# Substitutions in an antibody against toluene-4-monooxygenase subunit gamma

A proline sits in the loop that runs through this site, following a helix rich in charged side chains. The target was the gamma subunit of the toluene-4-monooxygenase hydroxylase from Ectopseudomonas mendocina, and the binder was an antibody Fv.

Target sequence: SAFPVHAAFEKDFLVQLVVVDLNDSMDQVAEKVAYHCVNRRVAPREGVMRVRKHRSTELFPRDMTIAESGLNPTEVIDVVFEE

Starting design: VH: QLQLQESGPGLVKPSETLTLTCTVSGGSISSLDYLWVWIRQPPGKGLEWIGHIYSSGLAYYNPSLKSRVTVSVDTSKNQFSLKLNSVAATDTALYYCARAYYRGFLRYFDIWGQGTLVTVSS VL: QSALTQPASVSGSPGQSITISCTGTSSDVGFFNFVSWYQQHPGKAPELMIYKVNKRPSGVSDRFSGSKSGNTASLTISGLQAEDEADYYCSSQISYDTVVFGGGTKLTVL

The predicted pose of the binder on its target:
Amino acid sequence: SAFPVHAAFEKDFLVQLVVVDLNDSMDQVAEKVAYHCVNRRVAPREGVMRVRKHRSTELFPRDMTIAESGLNPTEVIDVVFEE
Amino acid sequence: QLQLQESGPGLVKPSETLTLTCTVSGGSISSLDYLWVWIRQPPGKGLEWIGHIYSSGLAYYNPSLKSRVTVSVDTSKNQFSLKLNSVAATDTALYYCARAYYRGFLRYFDIWGQGTLVTVSS
Amino acid sequence: QSALTQPASVSGSPGQSITISCTGTSSDVGFFNFVSWYQQHPGKAPELMIYKVNKRPSGVSDRFSGSKSGNTASLTISGLQAEDEADYYCSSQISYDTVVFGGGTKLTVL
Repeated sequence: SAFPVHAAFEKDFLVQLVVVDLNDSMDQVAEKVAYHCVNRRVAPREGVMRVRKHRSTELFPRDMTIAESGLNPTEVIDVVFEE
Repeated sequence: QLQLQESGPGLVKPSETLTLTCTVSGGSISSLDYLWVWIRQPPGKGLEWIGHIYSSGLAYYNPSLKSRVTVSVDTSKNQFSLKLNSVAATDTALYYCARAYYRGFLRYFDIWGQGTLVTVSS
Repeated sequence: QSALTQPASVSGSPGQSITISCTGTSSDVGFFNFVSWYQQHPGKAPELMIYKVNKRPSGVSDRFSGSKSGNTASLTISGLQAEDEADYYCSSQISYDTVVFGGGTKLTVL
């Protein structure tokens, strides 16, 4: 089922509303967010993409689903590259 | 060592559905470091990426085939599959499955199956 | 589907160096940092020769090298040998979710 989030991708200057799914893993969320900004406003790069609540220091596990995350619809998430 | 083996029919009639399966042996399909790929090669022609799938079930497809193609994964059988609807003579090709290592947008196909020839003929 | 342009054929004599080019569009420049190259002998599956522009996987001869400039990648084979006669393909993403192969280059060793 559809689940809207506001996504801030690392090095992007825009925050975008992206529709994901309750059953999406965080890897799938990251890929769906990247679709909207990579090779447009953000250069492609090497590195694992990770998802967190906006400004949180904790990254969601890669295989955690949206349904498991405790996120509410329209919440702001960050997508960042893990170092 | 990890190996990939394609299986499926060698002959399919026009307008029917082609289904191929790739069996992964010597390693697990459930990896966060790899994605699973279908590539084809018409006789005497070049390689064409069909699509790929993560072990999570997220799949991406060649835009020219997207309306007719589905890729799926069955982690319990250590297999992934290609379904191509409404085939025509132009779908005659050697079909390969492959594994891709990935890290963000770094991607390369490090292990390939031997290929299986599929002929579309009435 | 061949958004990546390769010469149809190249040839060289044993011991020479040859270069195979792979050219995308200017919109692909960011993805060209991740270009990979594949060798395919007749009747065989392709094999990875170069990834990430210029990296060799274990077991690939150091006679094979890669480079890029802008949206053009190059595979160079030095000390050409009869066994190098094969088809060569480059590969790159052209968007975050779309992968393409070049049209292929037939290398003939004379």

Nothing was measured at the bench; every structure and every effect on binding was a computed prediction. Numbering runs sequentially along each chain, not by an antibody scheme. Antibody residues are labelled heavy or light, and unlabelled residues belong to the target. Each variant was built on the baseline, the best design up to that point.

Variant 1. Heavy Ser56Gly in CDR-H2 and light Tyr96Phe in CDR-L3 went into the starting design, which had no reliable placement on the target. Affinity was estimated to be higher, and this became the baseline. Light Phe96 lay against Glu31 and Tyr35, while heavy Gly56 only grazed Q28's side of the helix. The less polar ring may have suited the helix face, although glycine could also have relaxed its loop.

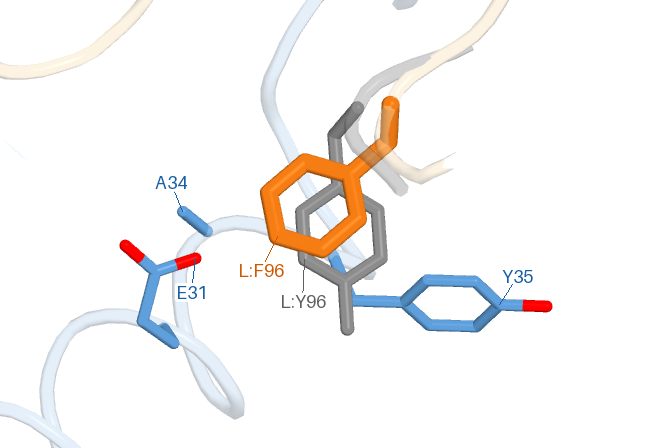
Light Tyr96Phe near Glu31, Ala34 and Tyr35, with the old side chain gray, the new one orange and target residues blue. Each close-up shows one of several predicted models, with close polar atoms joined by dashes; a bond that most other predictions lack is treated as absent in the text.

Variant 2. Heavy Phe105Tyr in CDR-H3 was paired with light Phe96Tyr. Heavy Phe105 had touched Val38 and Pro44 and hydrogen-bonded to Arg45, backbone to backbone; light Phe96 had met Glu31 and Tyr35. The prediction marked the pair as affinity-lowering, and it was dropped. No dependable complex emerged. The added hydroxyls may have been awkward to bury, but neither could be singled out.

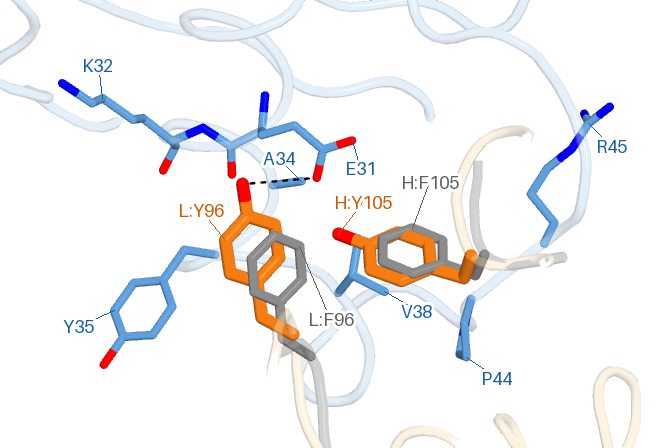
Heavy Phe105Tyr and light Phe96Tyr with Glu31, Tyr35, Val38 and Pro44.

Variant 3. Heavy Ser31Asn and Tyr102Lys were combined with light Gly30Glu and Phe32Leu. Heavy Tyr102 in CDR-H3 had brushed Asp27 and Arg62, light Gly30 in CDR-L1 had brushed Pro44, and the other two had no lasting contact. The set amounted to a large predicted upgrade to binding and became the baseline. Light Glu30 now rested on Pro44, probably offering surface that glycine lacked. Heavy Tyr60 gained a hydrogen bond to Glu31, and heavy Phe105 reached Met49. Heavy Lys102 sat near the similarly charged Arg62, so not every substitution necessarily helped.

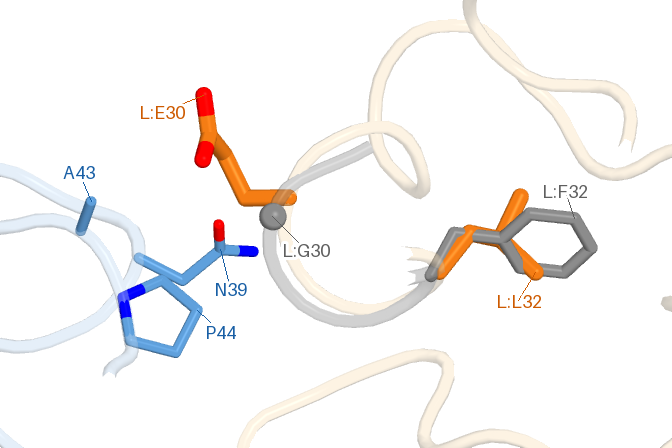
Light Gly30Glu and Phe32Leu with Asn39, Ala43 and Pro44.

Variant 4. Heavy Phe105Trp enlarged the ring lying among Val38, Pro44, Met49 and Phe81, while light Gln93Leu changed a CDR-L3 residue without steady contacts. Weaker binding was computed, and the baseline stayed. The indole added packing against Ala34 and Arg45, and heavy Lys102 formed a salt bridge with Asp27, but heavy Tyr60 lost its bond to Glu31. These mostly favorable-looking changes did not explain the decline.

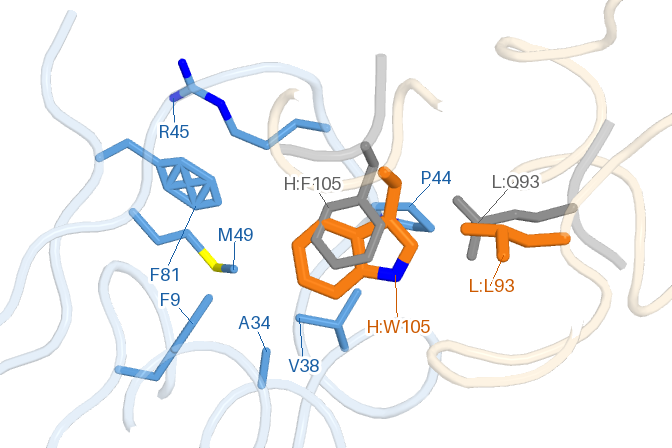
Heavy Phe105Trp and light Gln93Leu with Ala34, Val38, Pro44, Met49 and Phe81.

Variant 5. Heavy Leu58Asp and light Phe31Asp replaced side chains that had covered Gln28 and Glu31, and Asn39 and Pro44, respectively. The modelled verdict was severe impairment, and both were discarded. Heavy Asp58 bonded to Gln28 and paired with Lys32 but also approached the negative Asp24, while light Asp31 scarcely reached Pro44. The new polar contacts apparently could not repay the lost nonpolar packing.

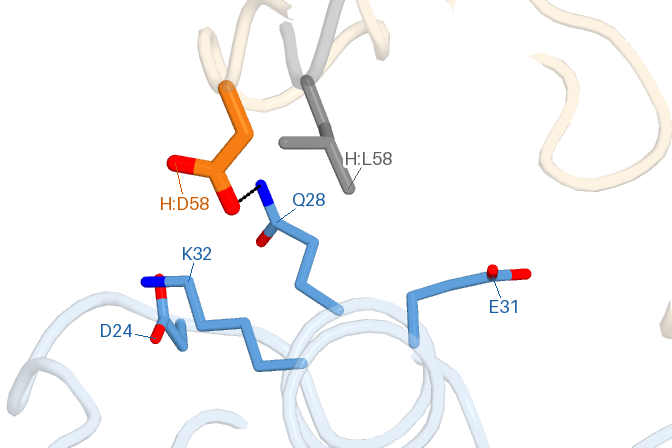
Heavy Leu58Asp with Asp24, Gln28, Glu31 and Lys32.

Variant 6. Heavy Leu32Tyr altered a CDR-H1 residue that had leaned on Arg62 and bonded to it through the backbone. Heavy Gly104Tyr altered the backbone partner of Gly47. Estimated affinity fell far below that of the baseline, which was kept. The antibody could not be placed reliably. Close pairing of backbones may have left no room for a ring at heavy 104, though either substitution could have been responsible.

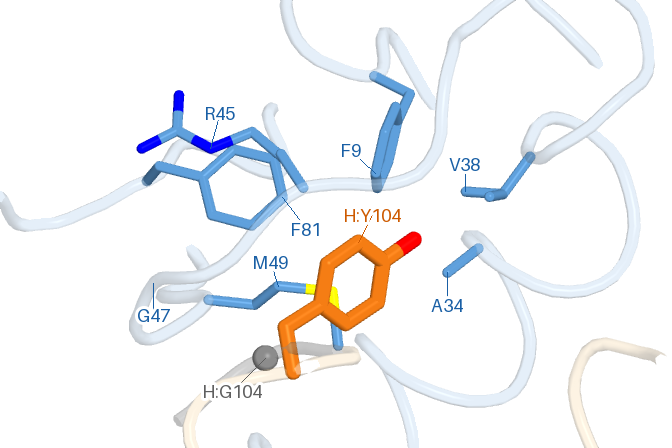
Heavy Gly104Tyr with Arg45, Gly47, Met49 and Phe81.

Variant 7. Heavy Leu106Ile, at a CDR-H3 contact with Glu46, accompanied light Phe96Tyr, at a contact with Glu31, Ala34 and Tyr35. The pair was predicted to be strongly affinity-lowering and was set aside. No trustworthy structure remained to explain why. Isoleucine branches next to the backbone and might have strained the loop, but it was never tried alone.

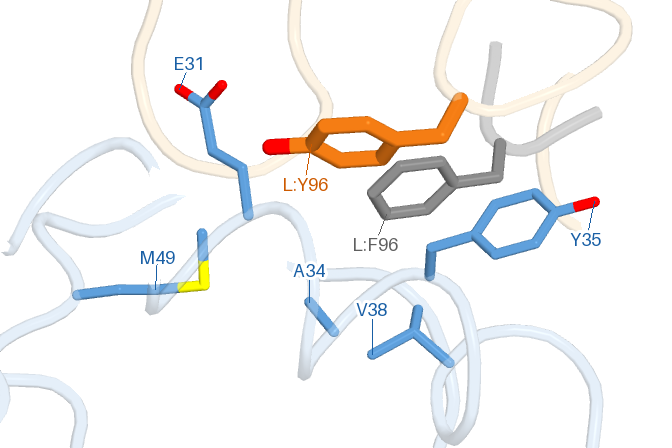
Light Phe96Tyr with Glu31, Ala34, Tyr35 and Val38.

Variant 8. Heavy Arg107Leu in CDR-H3 and light Lys52His in CDR-L2 replaced the salt-bridge partners of Glu31 and Glu46, respectively. This counted as a predicted downgrade and was not carried forward. Heavy Leu107 made no lasting contact, and light His52 held Glu46 by only a hydrogen bond. The loss of both bridges suggested that at least one of these glutamates favored a positive partner.

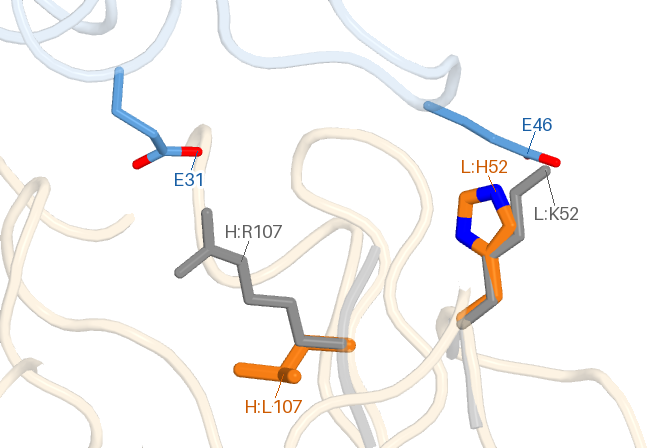
Heavy Arg107Leu and light Lys52His with Glu31 and Glu46.

Variant 9. Light Glu30Asp shortened the side chain on Pro44, and light Leu32Phe restored the starting residue at a position without steady contact. Computed binding was essentially unaltered, so the baseline stood. Light Asp30 still met Pro44, suggesting that either acid could serve. Heavy Tyr60 lost its bond to Glu31, which therefore seemed dispensable.

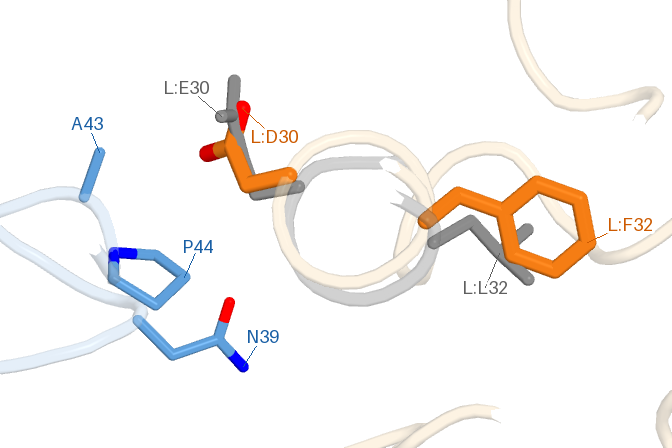
Light Glu30Asp and Leu32Phe with Asn39, Ala43 and Pro44.

Variant 10. Heavy Phe105Trp, in the patch of Val38, Pro44, Met49 and Phe81, came with light Asn54Ser, at a CDR-L2 position lacking stable contacts. The predicted verdict was impairment, leaving the baseline in place. The indole gained Ala34 but gave up Phe81, heavy Tyr54 moved from Glu31 to Asp27, and heavy Leu58 left Gln28. That rearrangement along the helix may have been the cost.

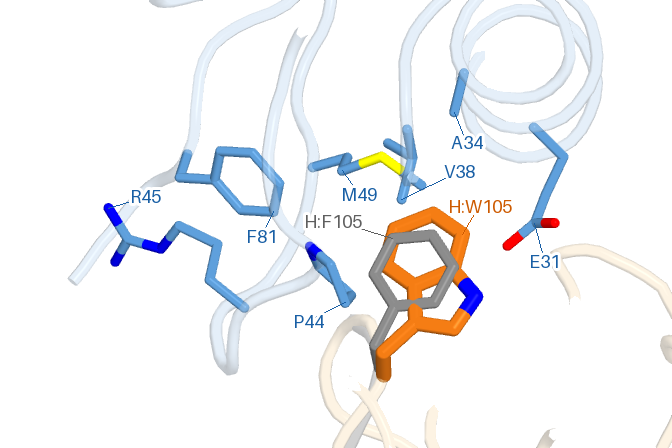
Heavy Phe105Trp with Ala34, Val38, Pro44, Met49 and Phe81.

Variant 11. Heavy Phe105Trp and light Phe96Tyr enlarged both the ring in the Val38 patch and the ring on Glu31, Ala34 and Tyr35. Affinity was estimated to be far lower, and the variant was dropped. Heavy Trp105 reached neither Met49 nor Phe81. Light Tyr96 left Glu31 and Ala34, hydrogen-bonding instead to Arg40 and the backbone of Tyr35, Val38 and Asn39. The two larger rings may have competed for space around Val38.

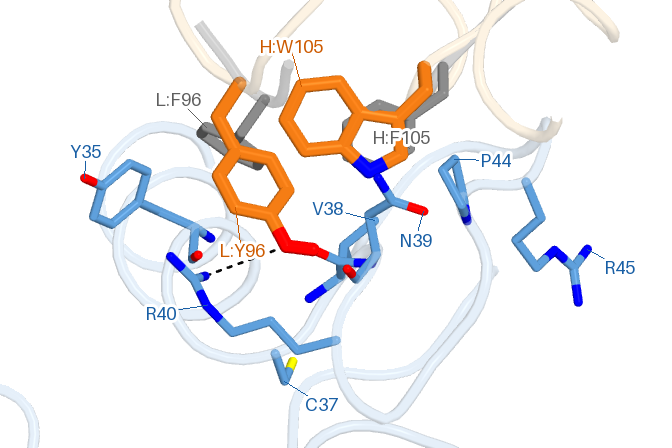
Heavy Phe105Trp and light Phe96Tyr with Tyr35, Val38, Asn39, Arg40 and Pro44.

Variant 12. Heavy Lys102Phe removed the positive charge beside Arg62, and light Phe34Glu replaced a CDR-L1 ring spanning Pro44, Arg45 and Glu46. The computation classed the pair as strongly affinity-lowering, and neither was kept. The binding arrangement became uncertain. Trading that ring for an acid near Glu46 was a plausible cause, although its effect was not isolated.

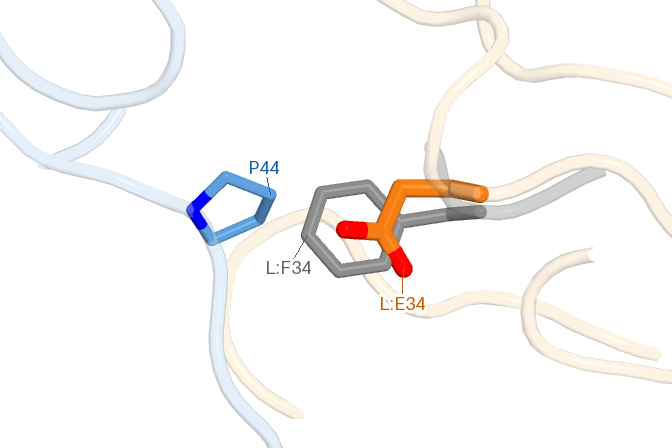
Light Phe34Glu near Pro44, with the old binder laid onto the new pose.

Variant 13. Heavy Lys102Tyr and light Glu30Gly, Leu32Phe and Phe96Tyr all restored starting residues. The outgoing side chains had, in order, neighbored Arg62, touched Pro44, made no steady contact and covered the helix. Together the reversions were a large expected downgrade, and the baseline held. Like the starting design, this one found no convincing placement, so the remaining heavy Asn31 and Gly56 appeared insufficient by themselves.

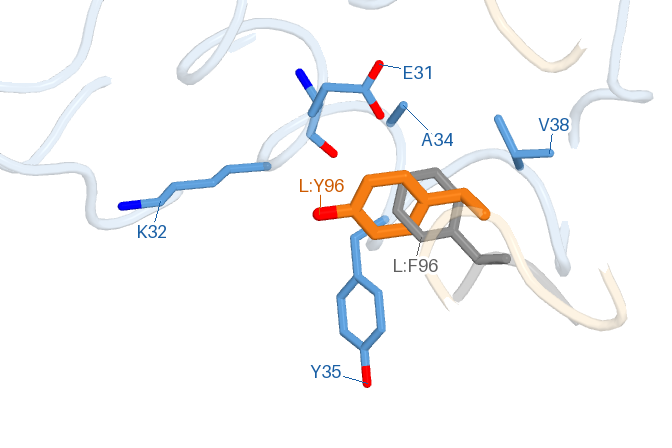
Light Phe96Tyr with Glu31, Lys32, Ala34, Tyr35 and Val38.

Variant 14. Heavy Tyr54Ser removed a CDR-H2 ring that had both touched and hydrogen-bonded to Glu31, and light Phe96Tyr changed the ring on Glu31, Ala34 and Tyr35. Binding was computed to be about the same, so the baseline was retained. Heavy Ser54 lost contact, while light Tyr96 stayed on the helix and bonded to Glu31. It may have taken over the vacated polar role, which would make tyrosine's acceptability there depend on its neighbors.

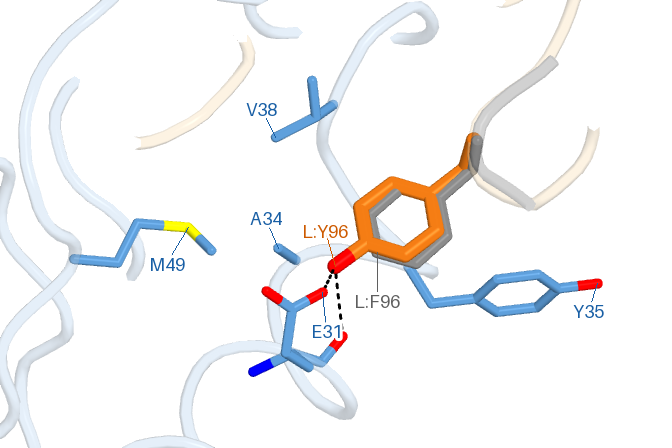
Light Phe96Tyr with Glu31, Ala34, Tyr35, Val38 and Met49.

Variant 15. Heavy Leu58Lys and light Phe96Arg put positive charges where nonpolar side chains had covered the helix from Gln28 to Tyr35. The predicted result was major impairment, and both were rejected. Heavy Lys58 lay near Lys32 and light Arg96 near Arg40, and neither still rested on Glu31. Charge repulsion probably compounded the lost packing.

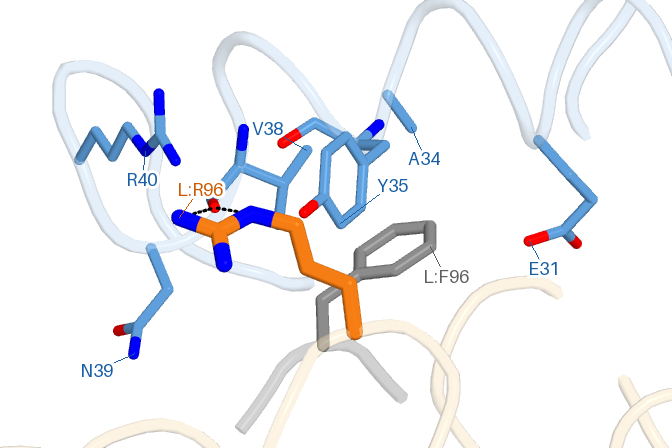
Light Phe96Arg with Glu31, Tyr35, Val38 and Arg40.

Variant 16. Heavy Leu32Ser and Lys102Tyr changed two neighbors of Arg62, while heavy Phe105Tyr and light Glu30Asp changed two residues touching Pro44. Estimated affinity was far below the baseline's, and the set was abandoned. No reliable contacts could be read. Heavy Tyr102 and light Asp30 had each appeared in well-placed designs, so suspicion fell, tentatively, on heavy Ser32 and Tyr105.

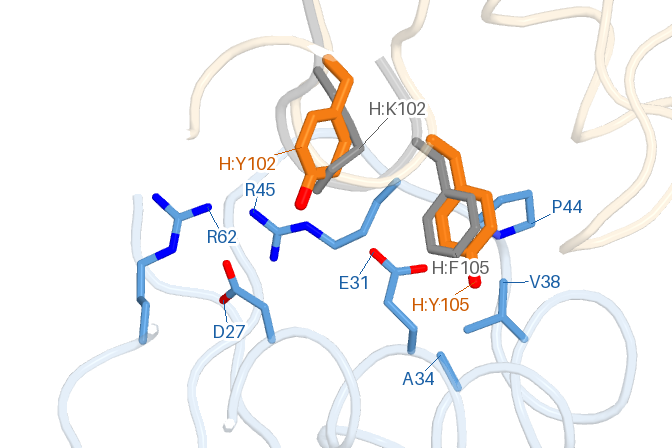
Heavy Phe105Tyr and Lys102Tyr with Asp27, Val38, Pro44 and Arg62.

Variant 17. Heavy Tyr54Phe removed the hydroxyl from a ring hydrogen-bonded to Glu31, and heavy Phe105Trp enlarged the ring on Val38, Pro44, Met49 and Phe81. The pair was predicted to be affinity-enhancing and became the baseline. Heavy Phe54 and Tyr60 both lay against Glu31 without hydrogen bonds, and the indole exchanged Phe81 for Ala34. The indole's contacts matched those in variant 10, so keeping heavy 54 on Glu31 may have made the difference, though neither substitution was tried alone.

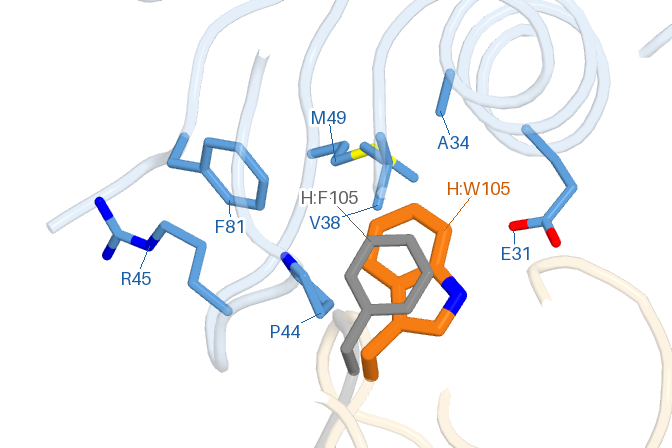
Heavy Phe105Trp with Glu31, Ala34, Val38, Pro44 and Met49.

Variant 18. Light Phe34Tyr added a hydroxyl to the ring across Pro44, Arg45 and Glu46, and light Ser95Asn changed a residue that had skimmed Asn39. This was a neutral change for predicted binding and was not adopted. Light Tyr34 bonded to the Glu46 backbone but left Pro44, while heavy Trp105 gained Arg45 packing and lost Ala34 and Met49. Gains and losses plausibly cancelled.

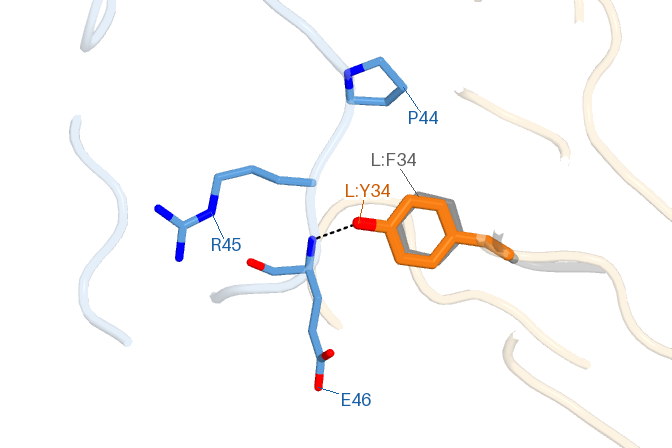
Light Phe34Tyr with Pro44, Arg45 and Glu46.

Variant 19. Heavy Asp33Met replaced the CDR-H1 salt-bridge partner of Arg62, and heavy Phe54Lys replaced a ring on Glu31. Weaker binding was computed, and the baseline remained. Heavy Met33 had no stable contact, while heavy Lys54 paired with Asp27 but sat close to Arg62. Taking an acid away from that arginine and bringing in a lysine probably outweighed the new bridge.

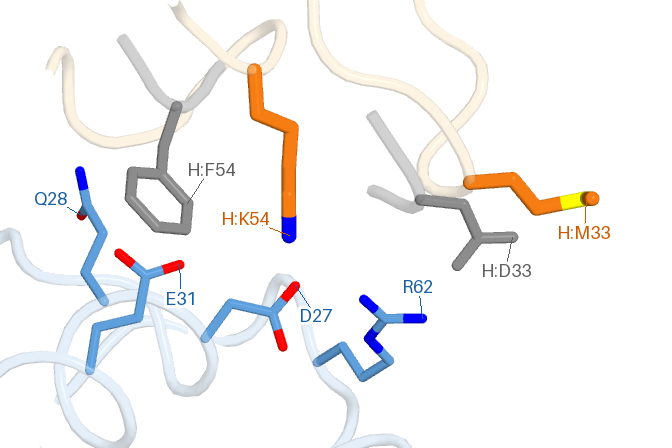
Heavy Phe54Lys and Asp33Met with Asp27, Gln28, Glu31 and Arg62.

The best design overall was variant 17, with a confidently modelled interface and far better predicted binding than the start. It carried heavy Ser31Asn, Tyr54Phe, Ser56Gly, Tyr102Lys and Phe105Trp, with light Gly30Glu, Phe32Leu and Tyr96Phe.

Final design: VH: QLQLQESGPGLVKPSETLTLTCTVSGGSISNLDYLWVWIRQPPGKGLEWIGHIFSGGLAYYNPSLKSRVTVSVDTSKNQFSLKLNSVAATDTALYYCARAYKRGWLRYFDIWGQGTLVTVSS VL: QSALTQPASVSGSPGQSITISCTGTSSDVEFLNFVSWYQQHPGKAPELMIYKVNKRPSGVSDRFSGSKSGNTASLTISGLQAEDEADYYCSSQISFDTVVFGGGTKLTVL

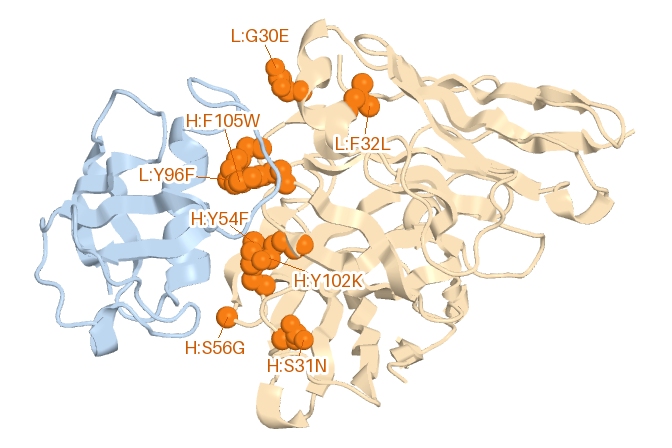
The whole final complex, with the target pale blue, the binder pale orange and side chains that differ from the start as orange spheres.

Along the target's loop, the predictions favored aromatic packing beside close backbone pairing. Heavy 105 covered Val38, Pro44 and Met49 as phenylalanine or tryptophan, although tryptophan featured in an improvement only alongside heavy Phe54. The backbone of heavy Arg103, Gly104 and Trp105 bonded to Gly47 and Arg45, and heavy Leu106 rested on Glu46. Light Phe31, light Phe34 and either acid at light 30 surrounded Pro44.

On the helix, they favored largely nonpolar side chains around Glu31: heavy Phe54, Leu58 and Tyr60, and light Phe96. They also favored keeping the salt bridges from heavy Arg107 to Glu31, light Lys52 to Glu46 and heavy Asp33 to Arg62.

Because substitutions always came in groups, the cautions are inferences. The predictions weighed against charges at the packing positions heavy 54 and 58 and light 31, 34 and 96, against bulk at heavy 104, and against replacing heavy Leu32. Tyrosine at heavy 105 appeared only in variants with weaker predicted binding, and at light 96 it was tolerated only when heavy 54 became serine.